The binder covers a largely helical face of a phosphopantetheine-binding protein from Haliscomenobacter, where acidic side chains lie among hydrophobic ones and an adjoining loop presents a phenylalanine. Every structure and outcome here is computed, and none is measured.

Target sequence: MAKKSKWTAEDRIIELIAWELNIPSSRINPHTDLVDDLYLDSVDKDLLIAKLESQFGVFLNQEQAAKIDTVRDASYFLQQNAA

Starting binder: MSKIEKTKNEARSYLEELLSKLPESDVKARGFTEALIWLLNQANSPESAQTVKKYSKLLKKYLKKVPFSEEEIKIINKVISRLDKLEEEWKAAQ

In silico complex, binder last:
Amino acid sequence: MAKKSKWTAEDRIIELIAWELNIPSSRINPHTDLVDDLYLDSVDKDLLIAKLESQFGVFLNQEQAAKIDTVRDASYFLQQNAA
Amino acid sequence: MSKIEKTKNEARSYLEELLSKLPESDVKARGFTEALIWLLNQANSPESAQTVKKYSKLLKKYLKKVPFSEEEIKIINKVISRLDKLEEEWKAAQ
Repeated sequence: MAKKSKWTAEDRIIELIAWELNIPSSRINPHTDLVDDLYLDSVDKDLLIAKLESQFGVFLNQEQAAKIDTVRDASYFLQQNAA
Repeated sequence: MSKIEKTKNEARSYLEELLSKLPESDVKARGFTEALIWLLNQANSPESAQTVKKYSKLLKKYLKKVPFSEEEIKIINKVISRLDKLEEEWKAAQ
């Protein structure tokens, strides 16, 4: 179930991942590793990051994207680049 | 209309066509298609060249991973062509 009220960036990321992967959001937390815990291959991870970029209205460069391992990493870089 | 805006409009049109043909159950492909449309709506400067290049490369990898239909493949290749052209046009504008 998606909430429409404002959430933290991490909350929004968790809900988007849960929706995209069709898993309960309770299975995801800020320390969840996109590859090791959610079993995304490199293409799936990059597709997910692209979706997050669009939802947050930001473009990450390759260096920043390469540093994203966990939900918390994604939140950090997406918020850092948000206008 | 500038050359860059023409190329963006063509890419967007192909992406909208792709979205209309993708199954509603293909949440991942539809989501990425929507993200690319957003990219084209927001990308306004030569700095966008690297982002467009990144997305073009990703779409090429996706095309290799997923058995899209022949019709979808044709559209995806047209999108790739326009993204690559857009990258070159932005690089030339710097």

The binder meets this face with its second and third helices. Binder K28 and K65 form salt bridges with target D44, F32 lies against target L47 and A50, and W38, L39 and T51 gather around target F59. Each round alters the parent sequence, the best design up to that point.

The S48Q+L58V variant is predicted to bind more strongly than the starting binder. In helix 3, Q48 reaches target F59, where serine made no steady contact, while the shorter V58 keeps target D46 and gives up L47. Binder A43 also meets F59, and T51 gains a hydrogen bond to the target L60 backbone. Better enclosure of F59 may help, though the two changes cannot be separated. Both enter the parent sequence.

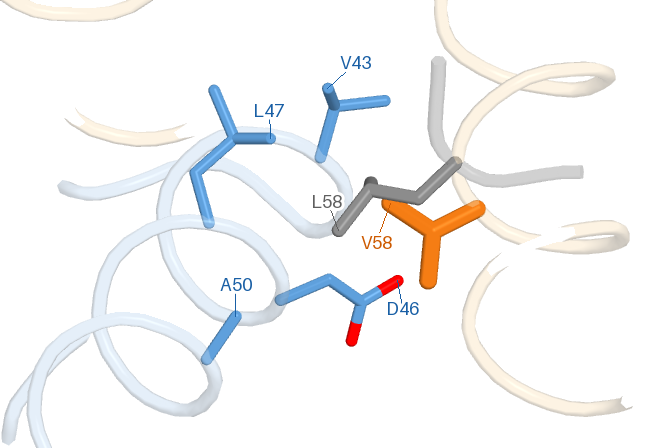
L58V beside target V43, D46, L47 and A50, with the old side chain gray, the new one orange and target residues blue. Here and below, any dashes link polar atoms that lie close in one sampled model; the text follows the consensus of the predictions, so the two can differ.

For T51I+K61T, predicted binding suffers badly. Isoleucine still touches target F59 but has no hydroxyl to bond to the L60 backbone. Threonine at 61 keeps target V43 but loses the lysine's salt bridge to D46. Either polar loss could matter, and the pair is dropped.

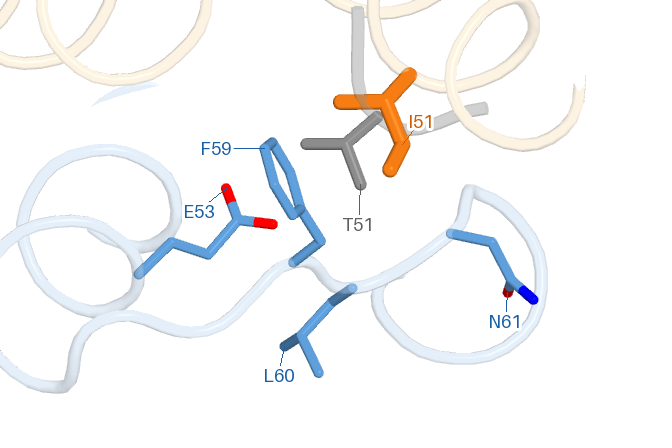
T51I with target E53, F59, L60 and N61.

Carrying W38S, the modelled complex appears more stable than the parent's. The helix 2 tryptophan lay against target S54 and G57, whereas serine only grazes S54. Meanwhile binder T51 gains packing on target L60, and binder K54 on target A65. Removing the bulky ring may let helix 3 settle closer. W38S is kept.

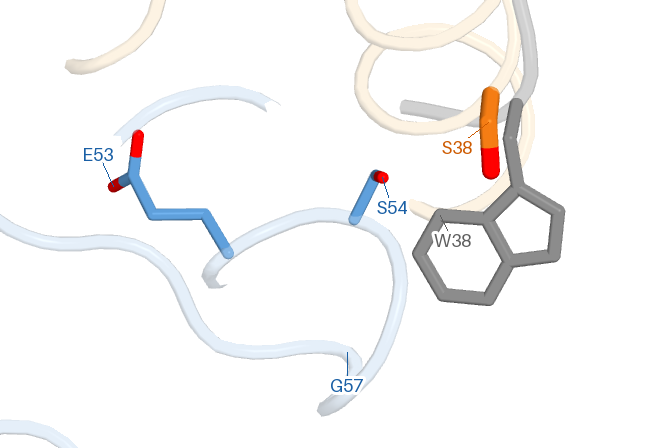
W38S with target E53, S54 and G57.

The Y62F variant is expected to bind less strongly. Both rings rest on target V43 and L47, so the local contacts do not explain the result. Elsewhere, binder K65 loses its salt bridge to target D44, and binder K54 and Y55 lose packing, hinting at a shifted helix 3. Tyrosine stays.

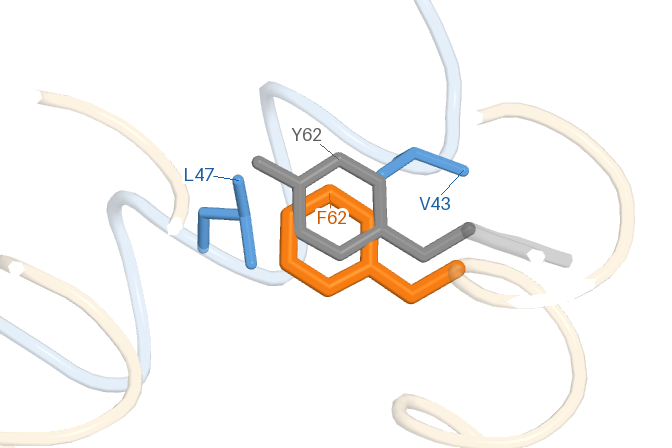
Y62F with target V43 and L47.

With V58A, computed binding suffers. Valine sat against target D46, while alanine touches L47 instead. Some contacts form elsewhere, but binder K28, Q42 and T51 lose packing on target L47, F59 and L60, respectively. A methyl group may be too small to hold the spacing here, and valine remains.

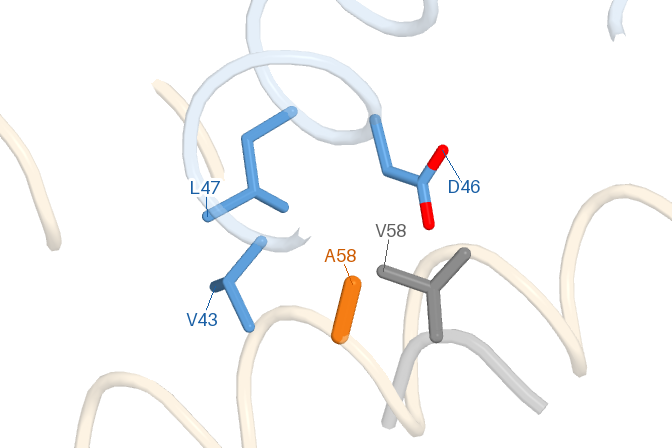
V58A with target V43, D46 and L47.

The predicted complex carrying L39A appears far less stable than the parent's. This helix 2 leucine spans target E53, S54 and F59, and alanine reaches only F59. Binder A43, T51 and K54 also lose contacts, suggesting that leucine's bulk seats the surrounding interface. The change is discarded.

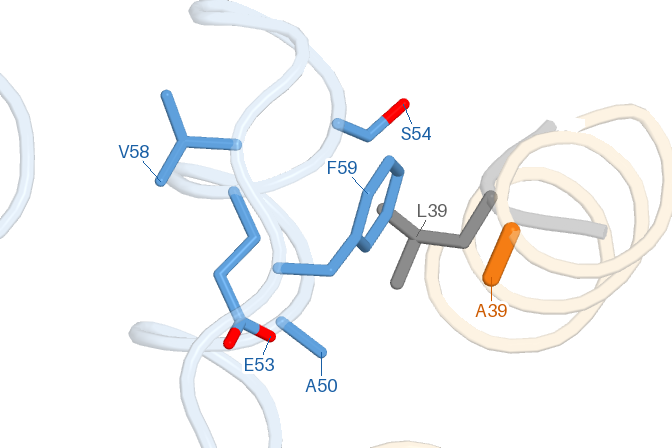
L39A with target A50, E53, S54, V58 and F59.

The A35Q+K65L variant is predicted to bind much less strongly. No reliable bound arrangement emerges, so its contacts cannot be read. In the parent, A35 fits against target A50 and K51, and K65 pairs with target D41 and D44 while touching V43. Glutamine might crowd the first site, and leucine cannot form salt bridges at the second. Neither is adopted.

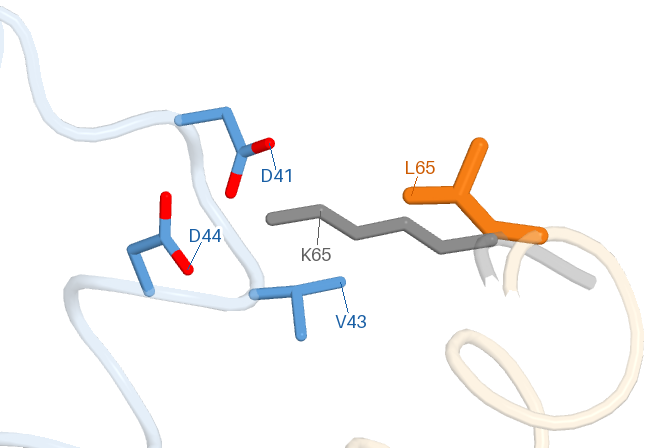
K65L with target D41, V43 and D44, the variant superimposed on the parent's pose.

As for K28A+S38P, expected binding falls sharply. Alanine gives up both the salt bridge to target D44 and the packing on L47. Proline, like serine, only brushes target S54, but it may distort helix 2, and binder A43, T51 and K54 lose contacts. Either change could be responsible, and the parent stands.

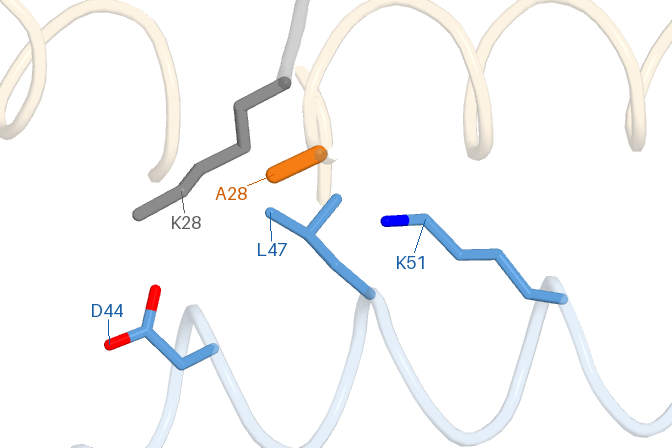
K28A with target D44, L47 and K51.

Carrying Q42L+K54M, the modelled complex appears far less stable. Leucine touches target G57 and F59 but loses glutamine's hydrogen bond to the target S54 backbone. Methionine keeps the packing on target Q62 and A65, without lysine's salt bridge to E53 or hydrogen bond to the L60 backbone. Hydrophobic contact seems a poor substitute for these polar links, and both changes are set aside.

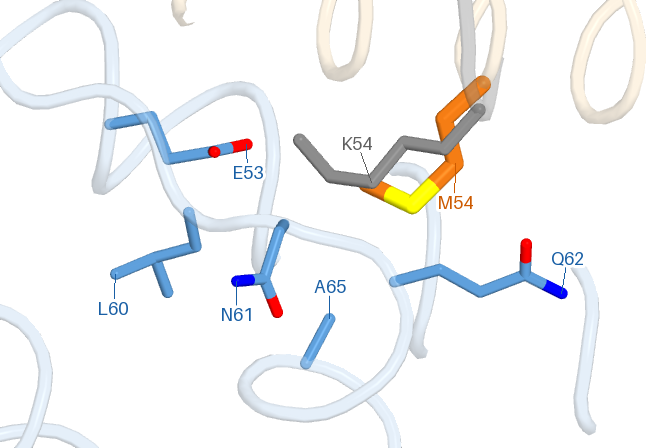
K54M with target E53, L60, N61, Q62 and A65.

The K54W variant is predicted to bind less strongly. Tryptophan spreads over target D46, I49, E53, N61, Q62 and A65, yet forfeits the salt bridge and backbone hydrogen bond, and binder Y55 comes off target A50. The broader footprint apparently fails to repay these losses, so lysine is retained.

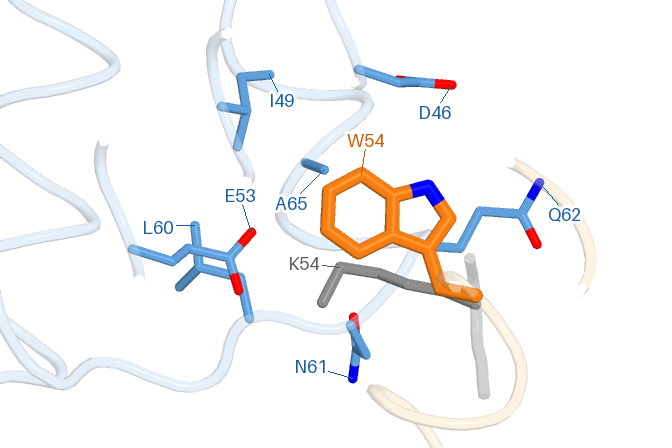
K54W with target D46, I49, E53, L60, N61, Q62 and A65.

With A35T+T51S, predicted binding improves. Threonine at 35 keeps target A50 and lets go of target K51. Binder position 51, which was packed against target L60 and N61, now only skims F59 and L60. These lighter contacts do not explain the gain, and neither change is tested alone. Both join the parent sequence.

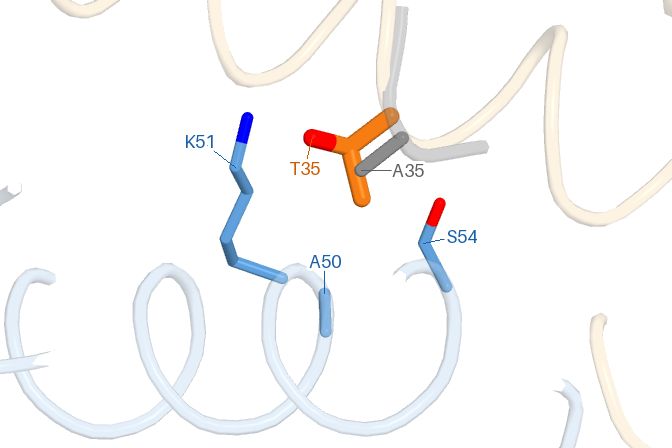
A35T with target A50, K51 and S54.

The computed complex carrying Q42M+K54W appears far less stable than this new parent's. Methionine lies on target G57 and F59 without the hydrogen bond to S54, and tryptophan trades lysine's polar links for packing on target D46 and Q62. Binder K57 gains a hydrogen bond to target Q62, but Y55 loses one to the target A50 backbone. The net loss of polar links is a plausible cause, and the pair is rejected.

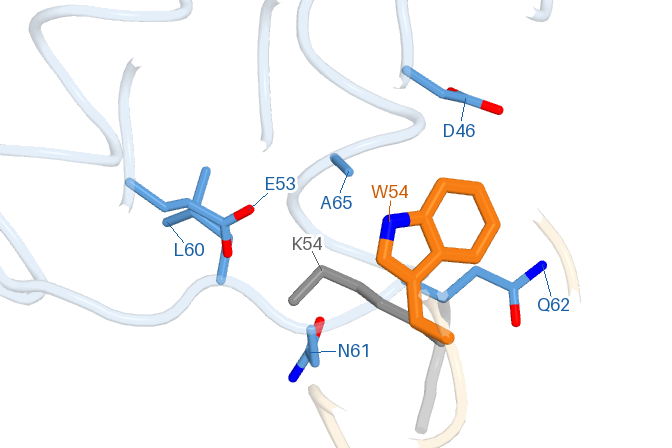
K54W with target D46, E53, L60, N61, Q62 and A65.

The K54W+Y62F variant is expected to bind less strongly. Tryptophan covers target D46, I49, Q62 and A65, again without lysine's bonds to E53 and L60. Phenylalanine touches target L47 as well as the V43 that tyrosine meets in this parent. Each change fared worse alone earlier, and together they are also passed over.

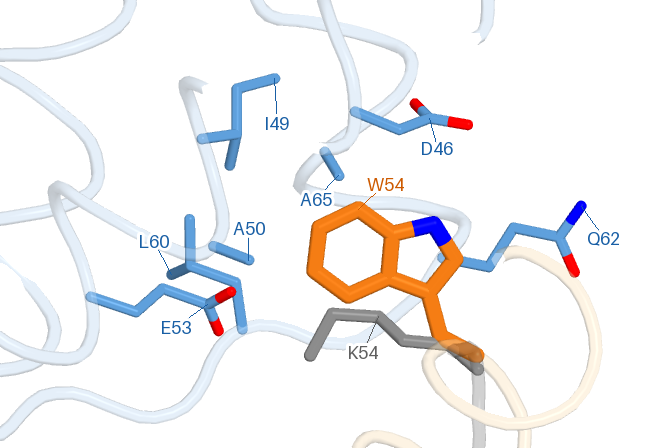
K54W with target D46, I49, A50, E53, L60, Q62 and A65.

For E47N+K54W, modelled binding suffers. Binder position 47 has no lasting target contact as either residue, while tryptophan again replaces lysine's polar links with broad packing. Binder Q50 gains a hydrogen bond to target N61, but V52 leaves target F59 and Y55 leaves target A50. The outcome resembles that of K54W alone, and the parent is unchanged.

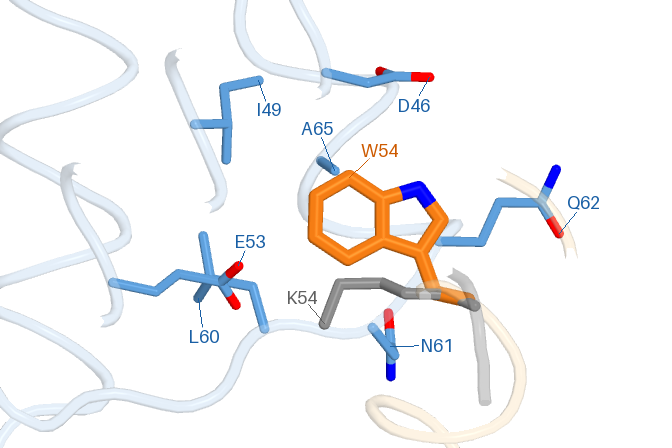
K54W with target D46, I49, E53, L60, N61, Q62 and A65.

Carrying L39P, the predicted complex appears far less stable. Like alanine, proline keeps target F59 but loses E53 and S54, and it may also bend helix 2. Despite gains along helix 3, binder K28, Q42 and A43 lose contacts with target L47, S54 and F59, respectively. Leucine stays.

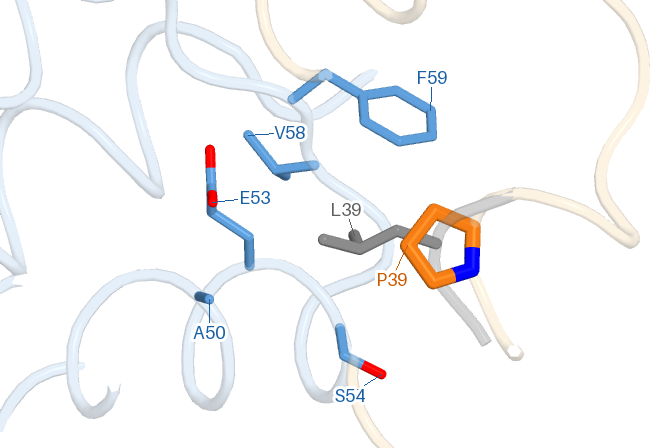
L39P with target A50, E53, S54, V58 and F59.

The K54R variant is predicted to bind much less strongly. Arginine keeps the salt bridge to target E53, the hydrogen bond to L60 and the packing on Q62 and A65, so its own contacts do not account for the drop. Binder Q50 and S51 gain contacts, but V52 loses target F59 and Y55 loses target A50. As with tryptophan, a larger side chain may displace its neighbours, and lysine is kept.

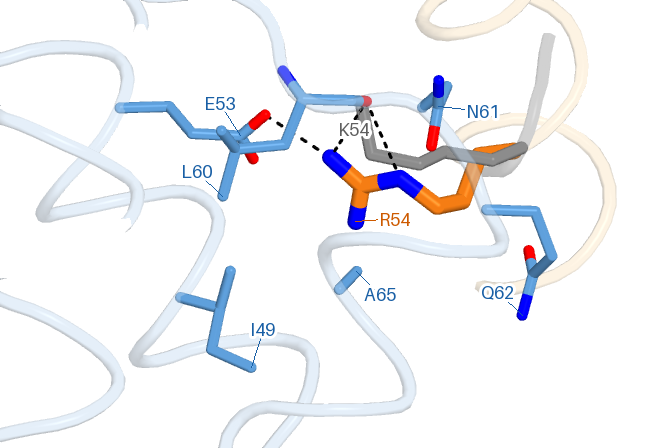
K54R with target I49, E53, L60, N61, Q62 and A65.

The best design carries A35T, W38S, S48Q, T51S and L58V. It is predicted to bind far better than the starting binder, with a confidently modelled interface in which binder S38 now hydrogen bonds to target S54.

Final binder: MSKIEKTKNEARSYLEELLSKLPESDVKARGFTETLISLLNQANSPEQAQSVKKYSKVLKKYLKKVPFSEEEIKIINKVISRLDKLEEEWKAAQ

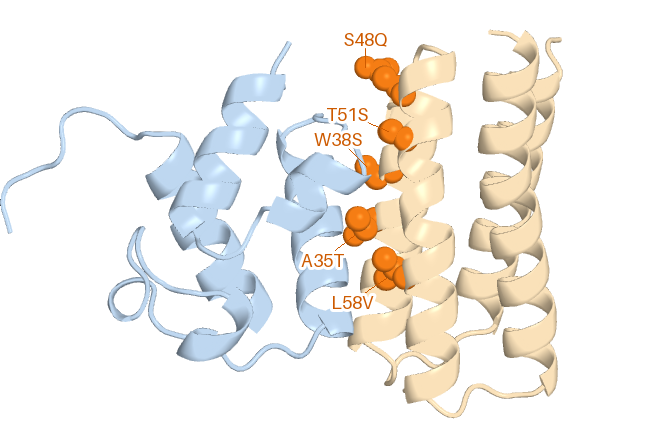
The final complex, with the target pale blue, the binder pale orange and side chains that differ from the start as orange spheres.

The predictions favor a binder that surrounds target F59, here with L39, Q42, A43, Q48 and V52, and meets the target's acidic residues with lysines. The clearest evidence is for leucine at binder position 39 and lysine at 54, where even arginine fares poorly. Binder K28, K61 and K65 pair with target D41, D44 and D46, and Q42 bonds to the target S54 backbone, although each of these four was only ever changed alongside another position. Binder F32 and Y55, never varied, cover target A50, with Y55 also bonding to target E53.

Elsewhere on the binder, the models prefer serine to tryptophan at 38, valine to alanine at 58 and tyrosine to phenylalanine at 62, and they accept small hydroxyl side chains at 35 and 51. They disfavor shrinking L39, putting proline in helix 2, and trading salt bridges or backbone hydrogen bonds for hydrophobic bulk, even when that bulk touches more of the target.